# A nanobody against a SufE family protein

The target is a SufE family protein from Sessilibacter corallicola, possibly a single domain of it.

Target sequence: MKAESQFFDMSAVDINQLHQAKGWQQKYKLLLRWGKLIQPDCAIRIDDFKLNACEANTWVKCTKLLENSDPILTIRFDSESSVVKGLGILILYHCHEKSFEAVRDFDLDGLMTDLQLTSHLSPSRVNGFLSLWTAVKSFCKHH

Starting nanobody (VHH) sequence: EVQLVESGGGLVQAGGSLRLSCVASGIGANIDNMAWYRQPPGNERDWVATIFDGFTDYADSVKGRFTVSRDNAKNTLYLQMNSLEPEDTATYYCWDYDREIWGQGTLVTVSS

Backbone model:
């Protein structure tokens, strides 16, 4: 796992702070701070991992690990957009190193609606972020 | 090592206009994700406007009067302030979300 996984120290991420934040700019202050946890990953910056629907260059590599016969998802993720990295923290927090069942049960659309985050972004950033989620779901469906 | 420097503040009569600038300098400087805040005399720093990736939003008190914009070639963030009111008197700061740094501030005084 460690040899292929991008390390993410998620201990600084507290999703409850987003729910309690006053106003959208405080929510994005937190997300952009947490997005700094996503360090450049030059090994995945190749066309095979590039998300074509994302205007900002964004890459994702999903890998399945089998631990005690349960499939576990690992994610390597990089983007040239700090906003896409910040939003990507929501996916990493709930999906990285989680069982495929937990990933399938995660309701990203519900979370984004509850946080009201998409109304303050360009459509291209929303679509880029959602293309990341689509790639993760597709991987778990077909593997 | 990135620094933000605001300028363009001054004394203006109510109803007037000013344009503030915030220049980002230093290795790796950019103005991708920025905000304007203001601190009225004796008060806390209040949010004014934010610009992300071509998207903008404003505090209710300034909507329709203030416009945030940027010139990426010059690493400069702007705040165009029209129809100024005495309540707009404050020190104005730019904030960089990515680097979590403030500028030094520029004073705007609106006289009645």
């Amino acid at each position: 796992m460690k040899a292929e996984s991008q390390f993410f120290d998620m201990s600084a991420v507290d999703i409850n702070q987003l729910h309690q934040a006053k106003g959208w700019q405080q929510k994005y202050k937190l997300l952009l701070r947490w997005g700094k946890l996503i360090q450049p990953d030059c090994a995945i910056r190749i066309d095979d991992f590039k998300l074509n629907a994302c205007e900002a260059n964004t890459w994702v590599k999903c890998t399945k690990l089998l631990e005690n016969s349960d499939p576990i998802l690992t994610i390597r993720f990089d983007s040239e957009s700090s906003v896409v990295k910040g939003l990507g923290i929501l996916i990493l927090y709930h999906c990285h190193e989680k069982s495929f069942e937990a990933v399938r049960d995660f309701d990203l659309d519900g979370l984004m609606t509850d946080l009201q985050l998409t109304s303050h972004l360009s459509p291209s950033r929303v679509n880029g972020f959602l293309s990341l989620w689509t790639a993760v779901k597709s991987f778990c469906k077909h593997h | 090592e990135v620094q933000l420097v605001e300028s363009g503040g001054g004394l203006v009569q109510a109803g007037g206009s000013l344009r503030l600038s915030c220049v980002a300098s230093g290795i790796g400087a950019n103005i991708d994700n920025m905000a304007w805040y203001r601190q009225p005399p004796g008060n806390e720093r209040d949010w004014v406007a934010t610009i992300f990736d071509g998207f903008t939003d404003y505090a209710d008190s300034v909507k329709g009067r203030f416009t945030v914009s940027r010139d990426n070639a010059k690493n400069t963030l702007y705040l165009q302030m029209n129809s100024l009111e005495p309540e707009d008197t404050a020190t104005y700061y730019c904030w960089d979300y990515d680097r979590e740094i403030w500028g030094q501030g520029t004073l705007v005084t609106v006289s009645s």

Numbering runs sequentially along each chain, without an antibody scheme. The target's site comprises helical residues W24, Q25, Y28, K29, L32, R33, K36, S82, V83 and R125, and loop residues S81 and S119 to S122. Every structure and outcome here is a computed prediction, plausible but unverified by experiment.

Each variant introduces substitutions into the working design, the best nanobody so far, and is compared with it.

## Y97H and R99W

Problem: Is the variant with Y97H and R99W, both in CDR3, predicted to outperform the working design at binding?

Solution: No, it is predicted to underperform badly. Binder Y97 packs against target K29 and L32, while R99 only grazes target K36. The variant has no reliable pose. Histidine's smaller, more polar ring may cover that surface poorly, but the new tryptophan could also be responsible.

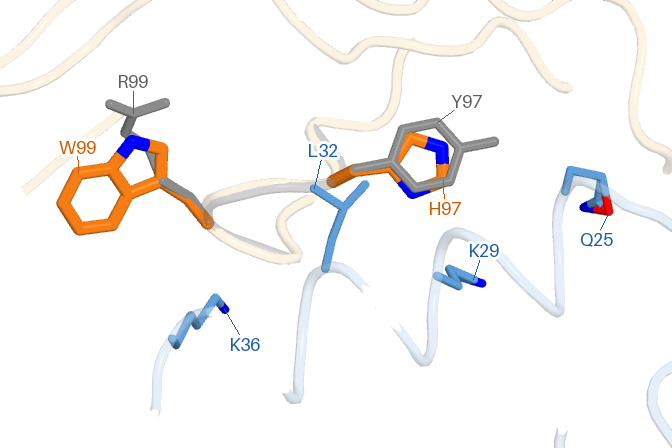
Y97H and R99W overlaid on the earlier pose, with old side chains gray, new ones orange, and target Q25, K29, L32 and K36 blue. Dashes in these pictures mark polar contacts in a single prediction; some don't hold up in repeat predictions, and the text doesn't count them.

## T50R and F55E

Problem: Is the T50R and F55E variant, altered in CDR2, predicted to be the better binder?

Solution: No, it is predicted to be far worse. Binder T50 rests on target W24, and F55 on target H120 and L121. With both replaced, the nanobody's placement is uncertain. Burying charges where uncharged side chains pack is probably costly, though their separate effects are unknown.

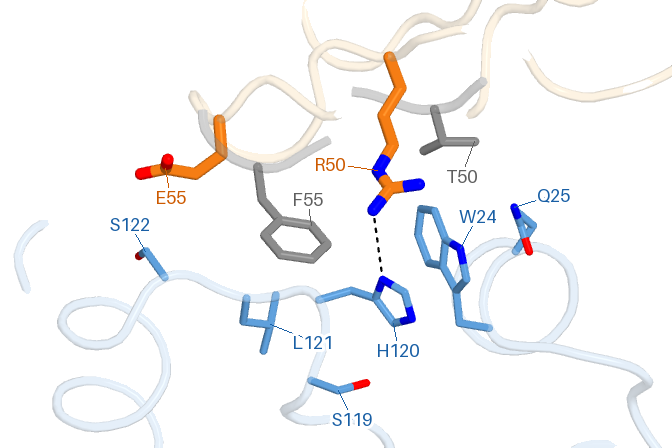
T50R and F55E with target W24, Q25 and S119 to S122.

## D57K and Y97K

Problem: If the working design acquires D57K in CDR2 and Y97K in CDR3, which way does predicted binding move?

Solution: Sharply downward, most likely. Binder D57 packs and hydrogen bonds with target W24, and Y97 lies against target K29 and L32. No convincing complex forms with the lysines. Added positive charge may be unwelcome at a site already rich in lysine and arginine.

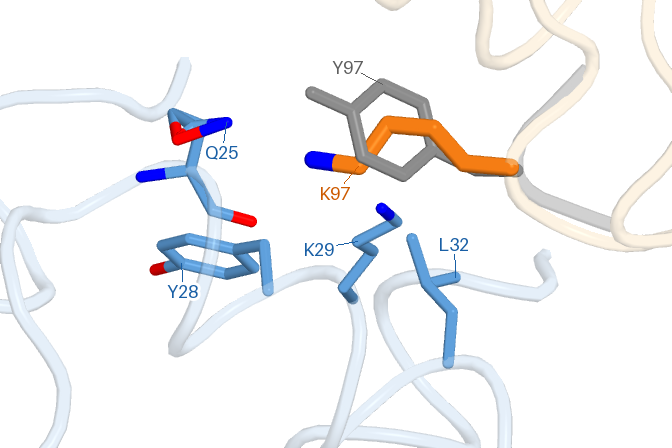
Y97K overlaid on the earlier pose, with target Q25, Y28, K29 and L32.

## Y97S

Problem: Should Y97S alone outperform the working design?

Solution: No, its predicted binding is much poorer, and its pose is unresolved. This substitution isolates binder position 97. Serine presumably cannot replace the broad ring that covers target L32 and the hydrocarbon stem of K29.

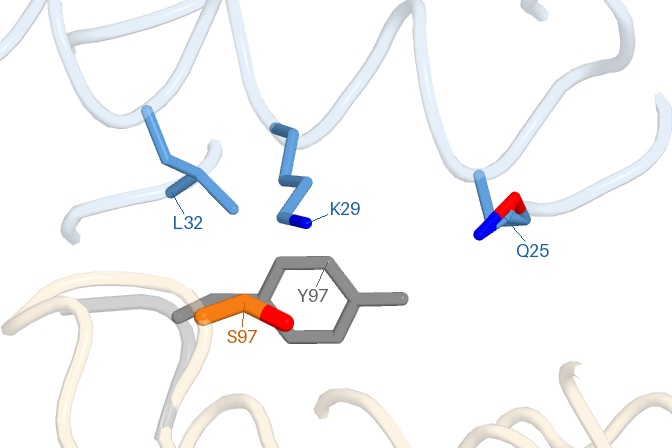
Y97S overlaid on the earlier pose, with target Q25, K29 and L32.

## Y97W and D98G

Problem: Do the neighboring CDR3 substitutions Y97W and D98G give the better predicted binder?

Solution: Yes, it is predicted better and becomes the working design. Binder W97 keeps the packing on target K29 and L32 and extends it to Q25 and Y28. D98 hydrogen bonds to target S82 and, through its backbone, to K36, whereas G98 only brushes these and L32.

Elsewhere, binder T50 gains packing and a hydrogen bond with target Q25, and F52 reaches target V83. Binder N33 loses its bond to target S82, and D57 its packing on target W24. The larger ring or glycine's flexibility could explain the gain, but the two arrive together.

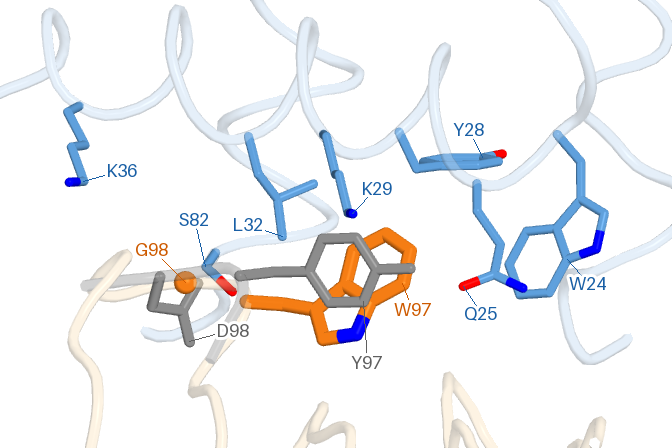
Y97W and D98G with target W24, Q25, Y28, K29, L32, K36 and S82.

## E100Y

Problem: Suppose the working design takes on E100Y in CDR3. Where does predicted binding go?

Solution: Steeply down. Binder E100 packs against target R33 and K36 and forms salt bridges with both. The tyrosine variant cannot be placed with confidence, which suggests that these basic residues need a negative partner more than an aromatic one.

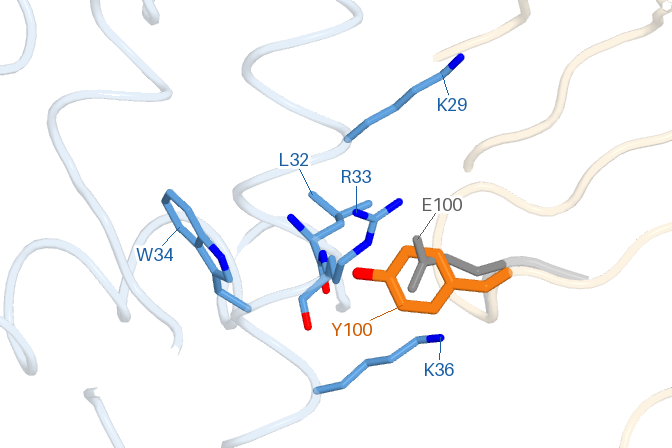
E100Y overlaid on the earlier pose, with target K29, L32, R33, W34 and K36.

## F55W and D57I

Problem: Does the CDR2 variant with F55W and D57I outperform the working design in the prediction?

Solution: No, it falls far short. Binder F55 packs on target H120 and L121, while D57 now sits at the fringe of target W24 and Q25. The variant finds no dependable pose. Tryptophan may be too bulky there, or isoleucine may disturb the loop; the pair does not tell us which.

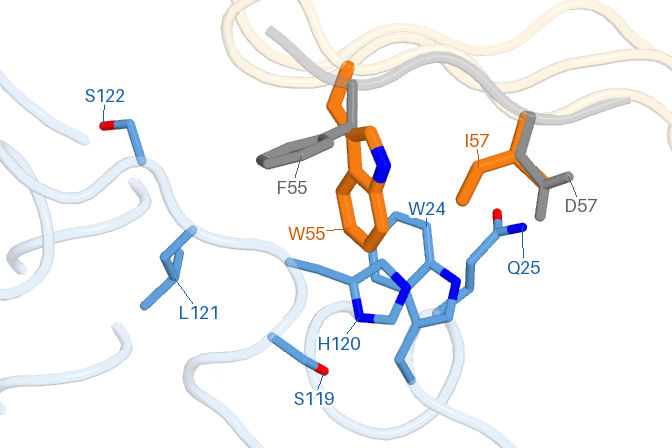
F55W and D57I overlaid on the earlier pose, with target W24, Q25 and S119 to S122.

## N33L and F52A

Problem: With N33L in CDR1 and F52A in CDR2, is the variant predicted to bind better?

Solution: No, far worse, and its position on the target is unclear. Binder N33 only skims target S82 and V83, but F52 packs on target W24, Y28 and V83. Alanine probably leaves a gap against this hydrophobic patch, although N33L may contribute.

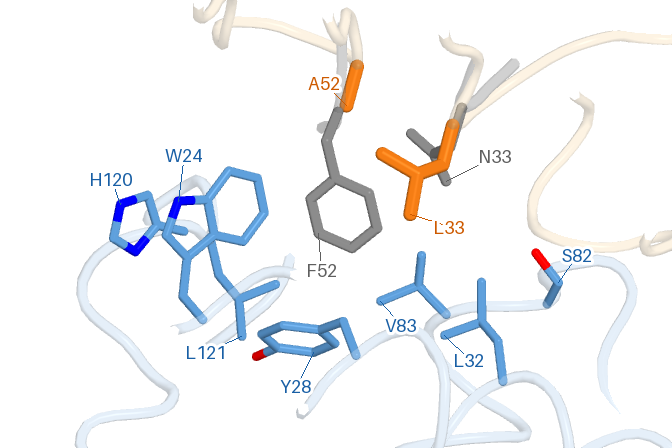
N33L and F52A overlaid on the earlier pose, with target W24, Y28, L32, S82, V83, H120 and L121.

## W97Y and E100R

Problem: If CDR3 acquires W97Y and E100R, in which direction is binding expected to move?

Solution: Far downward, most likely. Binder W97 spans target Q25, Y28, K29 and L32, and E100 pairs with target R33 and K36. The variant yields no trustworthy arrangement. Arginine would turn that attraction into repulsion, but the smaller ring at 97 may hurt too.

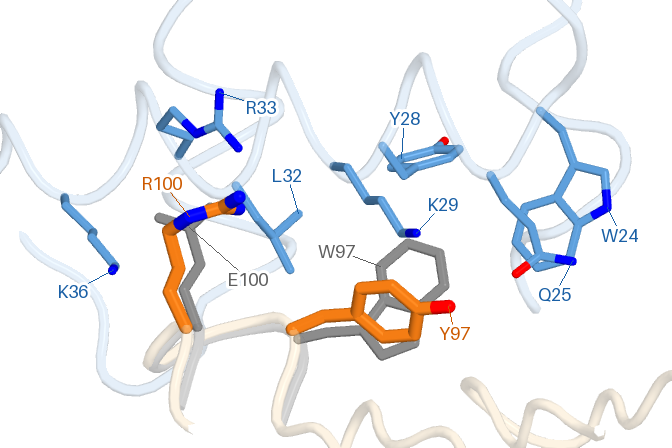
W97Y and E100R overlaid on the earlier pose, with target W24, Q25, Y28, K29, L32, R33 and K36.

## D53E

Problem: Is the D53E variant, changed in CDR2, expected to outperform the working design?

Solution: Yes, it outperforms in the prediction and is carried forward. Binder D53 packs on target L121 and R125, forms a salt bridge with R125, and hydrogen bonds to the S122 backbone. E53 keeps the salt bridge and L121 contact, trading the others for packing on target V83. The extra methylene plausibly lets it reach V83 while its charge stays paired.

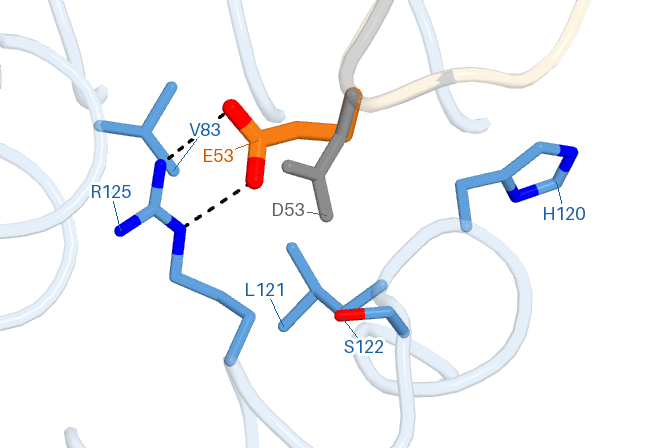
D53E with target V83, H120, L121, S122 and R125.

## F52T and E53S

Problem: Do F52T and E53S in CDR2 make the better predicted binder?

Solution: No, a much worse one, with no settled pose. Binder F52 covers target W24, Y28 and V83, and E53 engages target V83, L121 and R125. Two short polar side chains likely sacrifice both hydrophobic packing and the salt bridge, in unknown proportions.

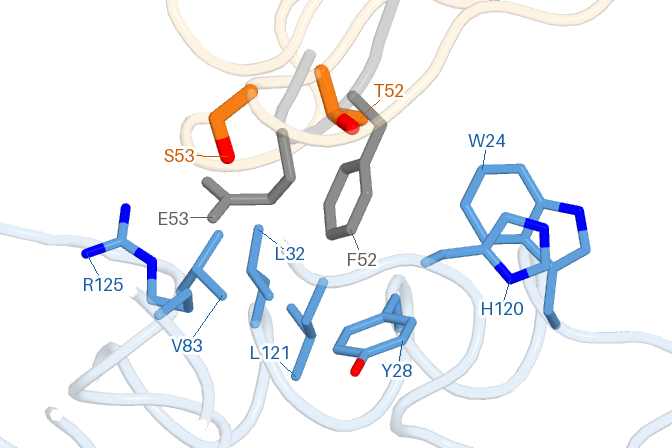
F52T and E53S overlaid on the earlier pose, with target W24, Y28, L32, V83, H120, L121 and R125.

## F52L

Problem: Imagine the working design with F52L alone. Which way does predicted binding shift?

Solution: Downward, most likely. Of the phenylalanine's target partners, W24, Y28 and V83, leucine keeps only Y28. Binder W47 shifts from target Q25 to W24, and E53 gains packing and a hydrogen bond with target S81. However, hydrogen bonds from binder Y37 to target K29 and binder T50 to target Q25 disappear. In this background, the gains apparently do not cover the losses.

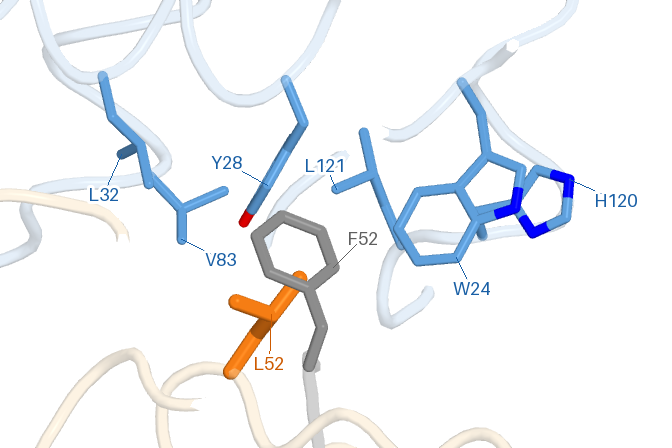
F52L with target W24, Y28, L32, V83, H120 and L121.

## W97Y

Problem: Is W97Y by itself predicted to outperform the working design?

Solution: No, it underperforms by a wide predicted margin. Where tryptophan covers target Q25, Y28, K29 and L32, tyrosine holds only K29. Binder T50 and D57 gain packing on target W24, and D57 a hydrogen bond to it, but the Y37 and T50 hydrogen bonds are again lost. With these neighbors, tyrosine seems to sit poorly against the helix.

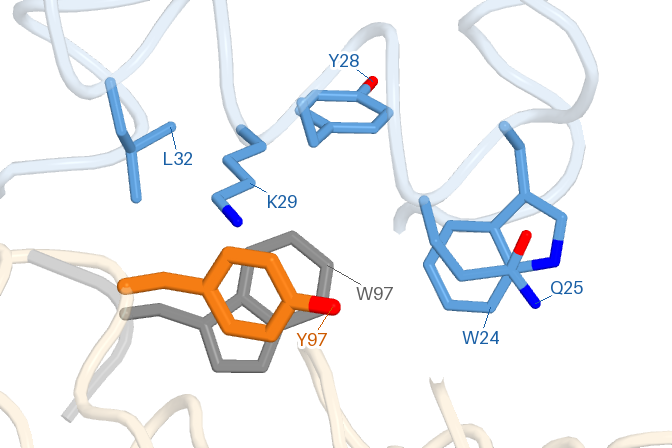
W97Y with target W24, Q25, Y28, K29 and L32.

## F52L and W97Y

Problem: Is the variant combining F52L and W97Y predicted to be the better binder?

Solution: Yes, it is predicted better and becomes the working design, although each substitution loses alone. Binder L52 again keeps only target Y28, but Y97 now retains target Y28, K29 and L32, giving up just Q25. Binder N33 gains packing on target L32, and W47 and T50 on target W24, while T50 lets go of Q25.

Both 52 and 97 touch target Y28, so shrinking them together may let the nanobody settle in a way that neither substitution permits separately.

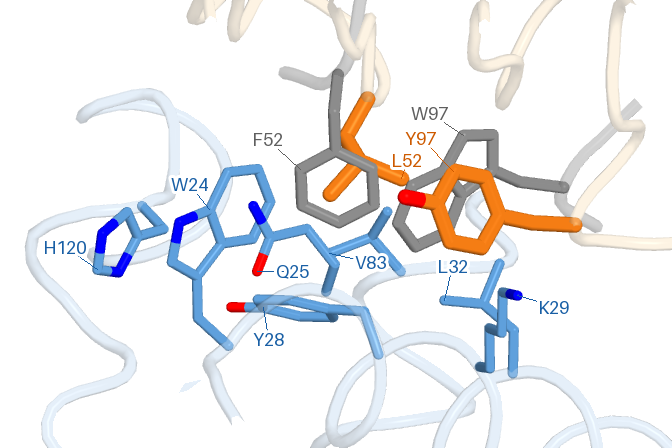
F52L and W97Y with target W24, Q25, Y28, K29, L32, V83 and H120.

## Y97N

Problem: If the working design acquires Y97N, where is binding expected to head?

Solution: Strongly downward. Binder Y97 lies across target Y28, K29 and L32, and with asparagine no credible pose emerges. Like serine, it is probably too small and polar for this surface.

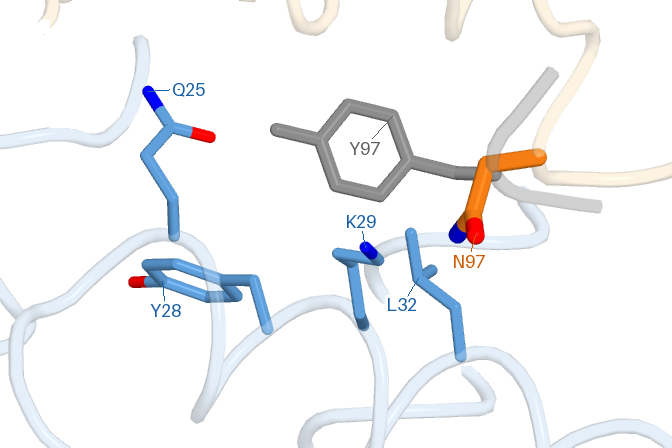
Y97N overlaid on the earlier pose, with target Q25, Y28, K29 and L32.

## D57E

Problem: Does the D57E variant, altered in CDR2, outperform the working design in predicted binding?

Solution: No, they are predicted to perform alike, and D57 stays. Glutamate preserves the packing on target W24 and adds a hydrogen bond to target H120, while binder F55 exchanges target W24 for S122. The added bond brings no evident benefit, perhaps because the exchange offsets it.

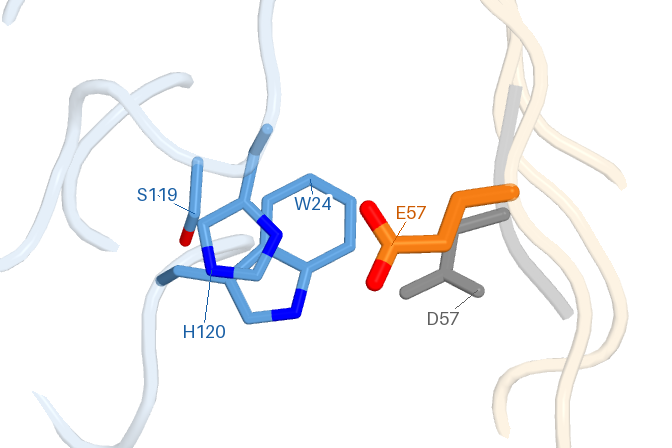
D57E with target W24, S119 and H120.

## What this target wants from a binder

The best design carries F52L, D53E and D98G, with tyrosine restored at 97. It has a confidently modelled interface and is predicted to bind far better than the starting nanobody.

Final sequence: EVQLVESGGGLVQAGGSLRLSCVASGIGANIDNMAWYRQPPGNERDWVATILEGFTDYADSVKGRFTVSRDNAKNTLYLQMNSLEPEDTATYYCWDYGREIWGQGTLVTVSS

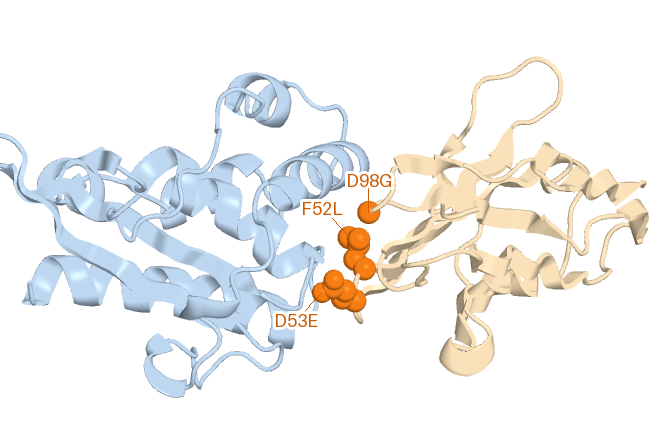
The final complex, with the target pale blue, the binder pale orange, and side chains that differ from the start as orange spheres.

The predictions favor a hydrophobic center flanked by acids. Binder 97 needs a large aromatic ring against target Y28, K29 and L32, and 52 a sizeable hydrophobic side chain against Y28. These are best chosen together: F52 with W97 does well, and L52 with Y97 does better. Binder W47, T50, F55 and D57 surround target W24, with F55 also covering H120 and L121, while W95 rests on target K29.

At the flanks, the predictions favor glutamate at binder 53, which pairs with target R125 and finally also hydrogen bonds to S81 and the S82 and V83 backbone. They favor glutamate at 100 too, facing target R33 and K36. Glycine suits 98, where the backbone bonds to target K36, and either acid serves at 57.

The predictions argue against small polar residues at 97 and against removing the acid at 100. Less certainly, since these appear only in pairs, they disfavor very small residues at 52, serine at 53, charges at 50 or 55, and added positive charge near this basic site.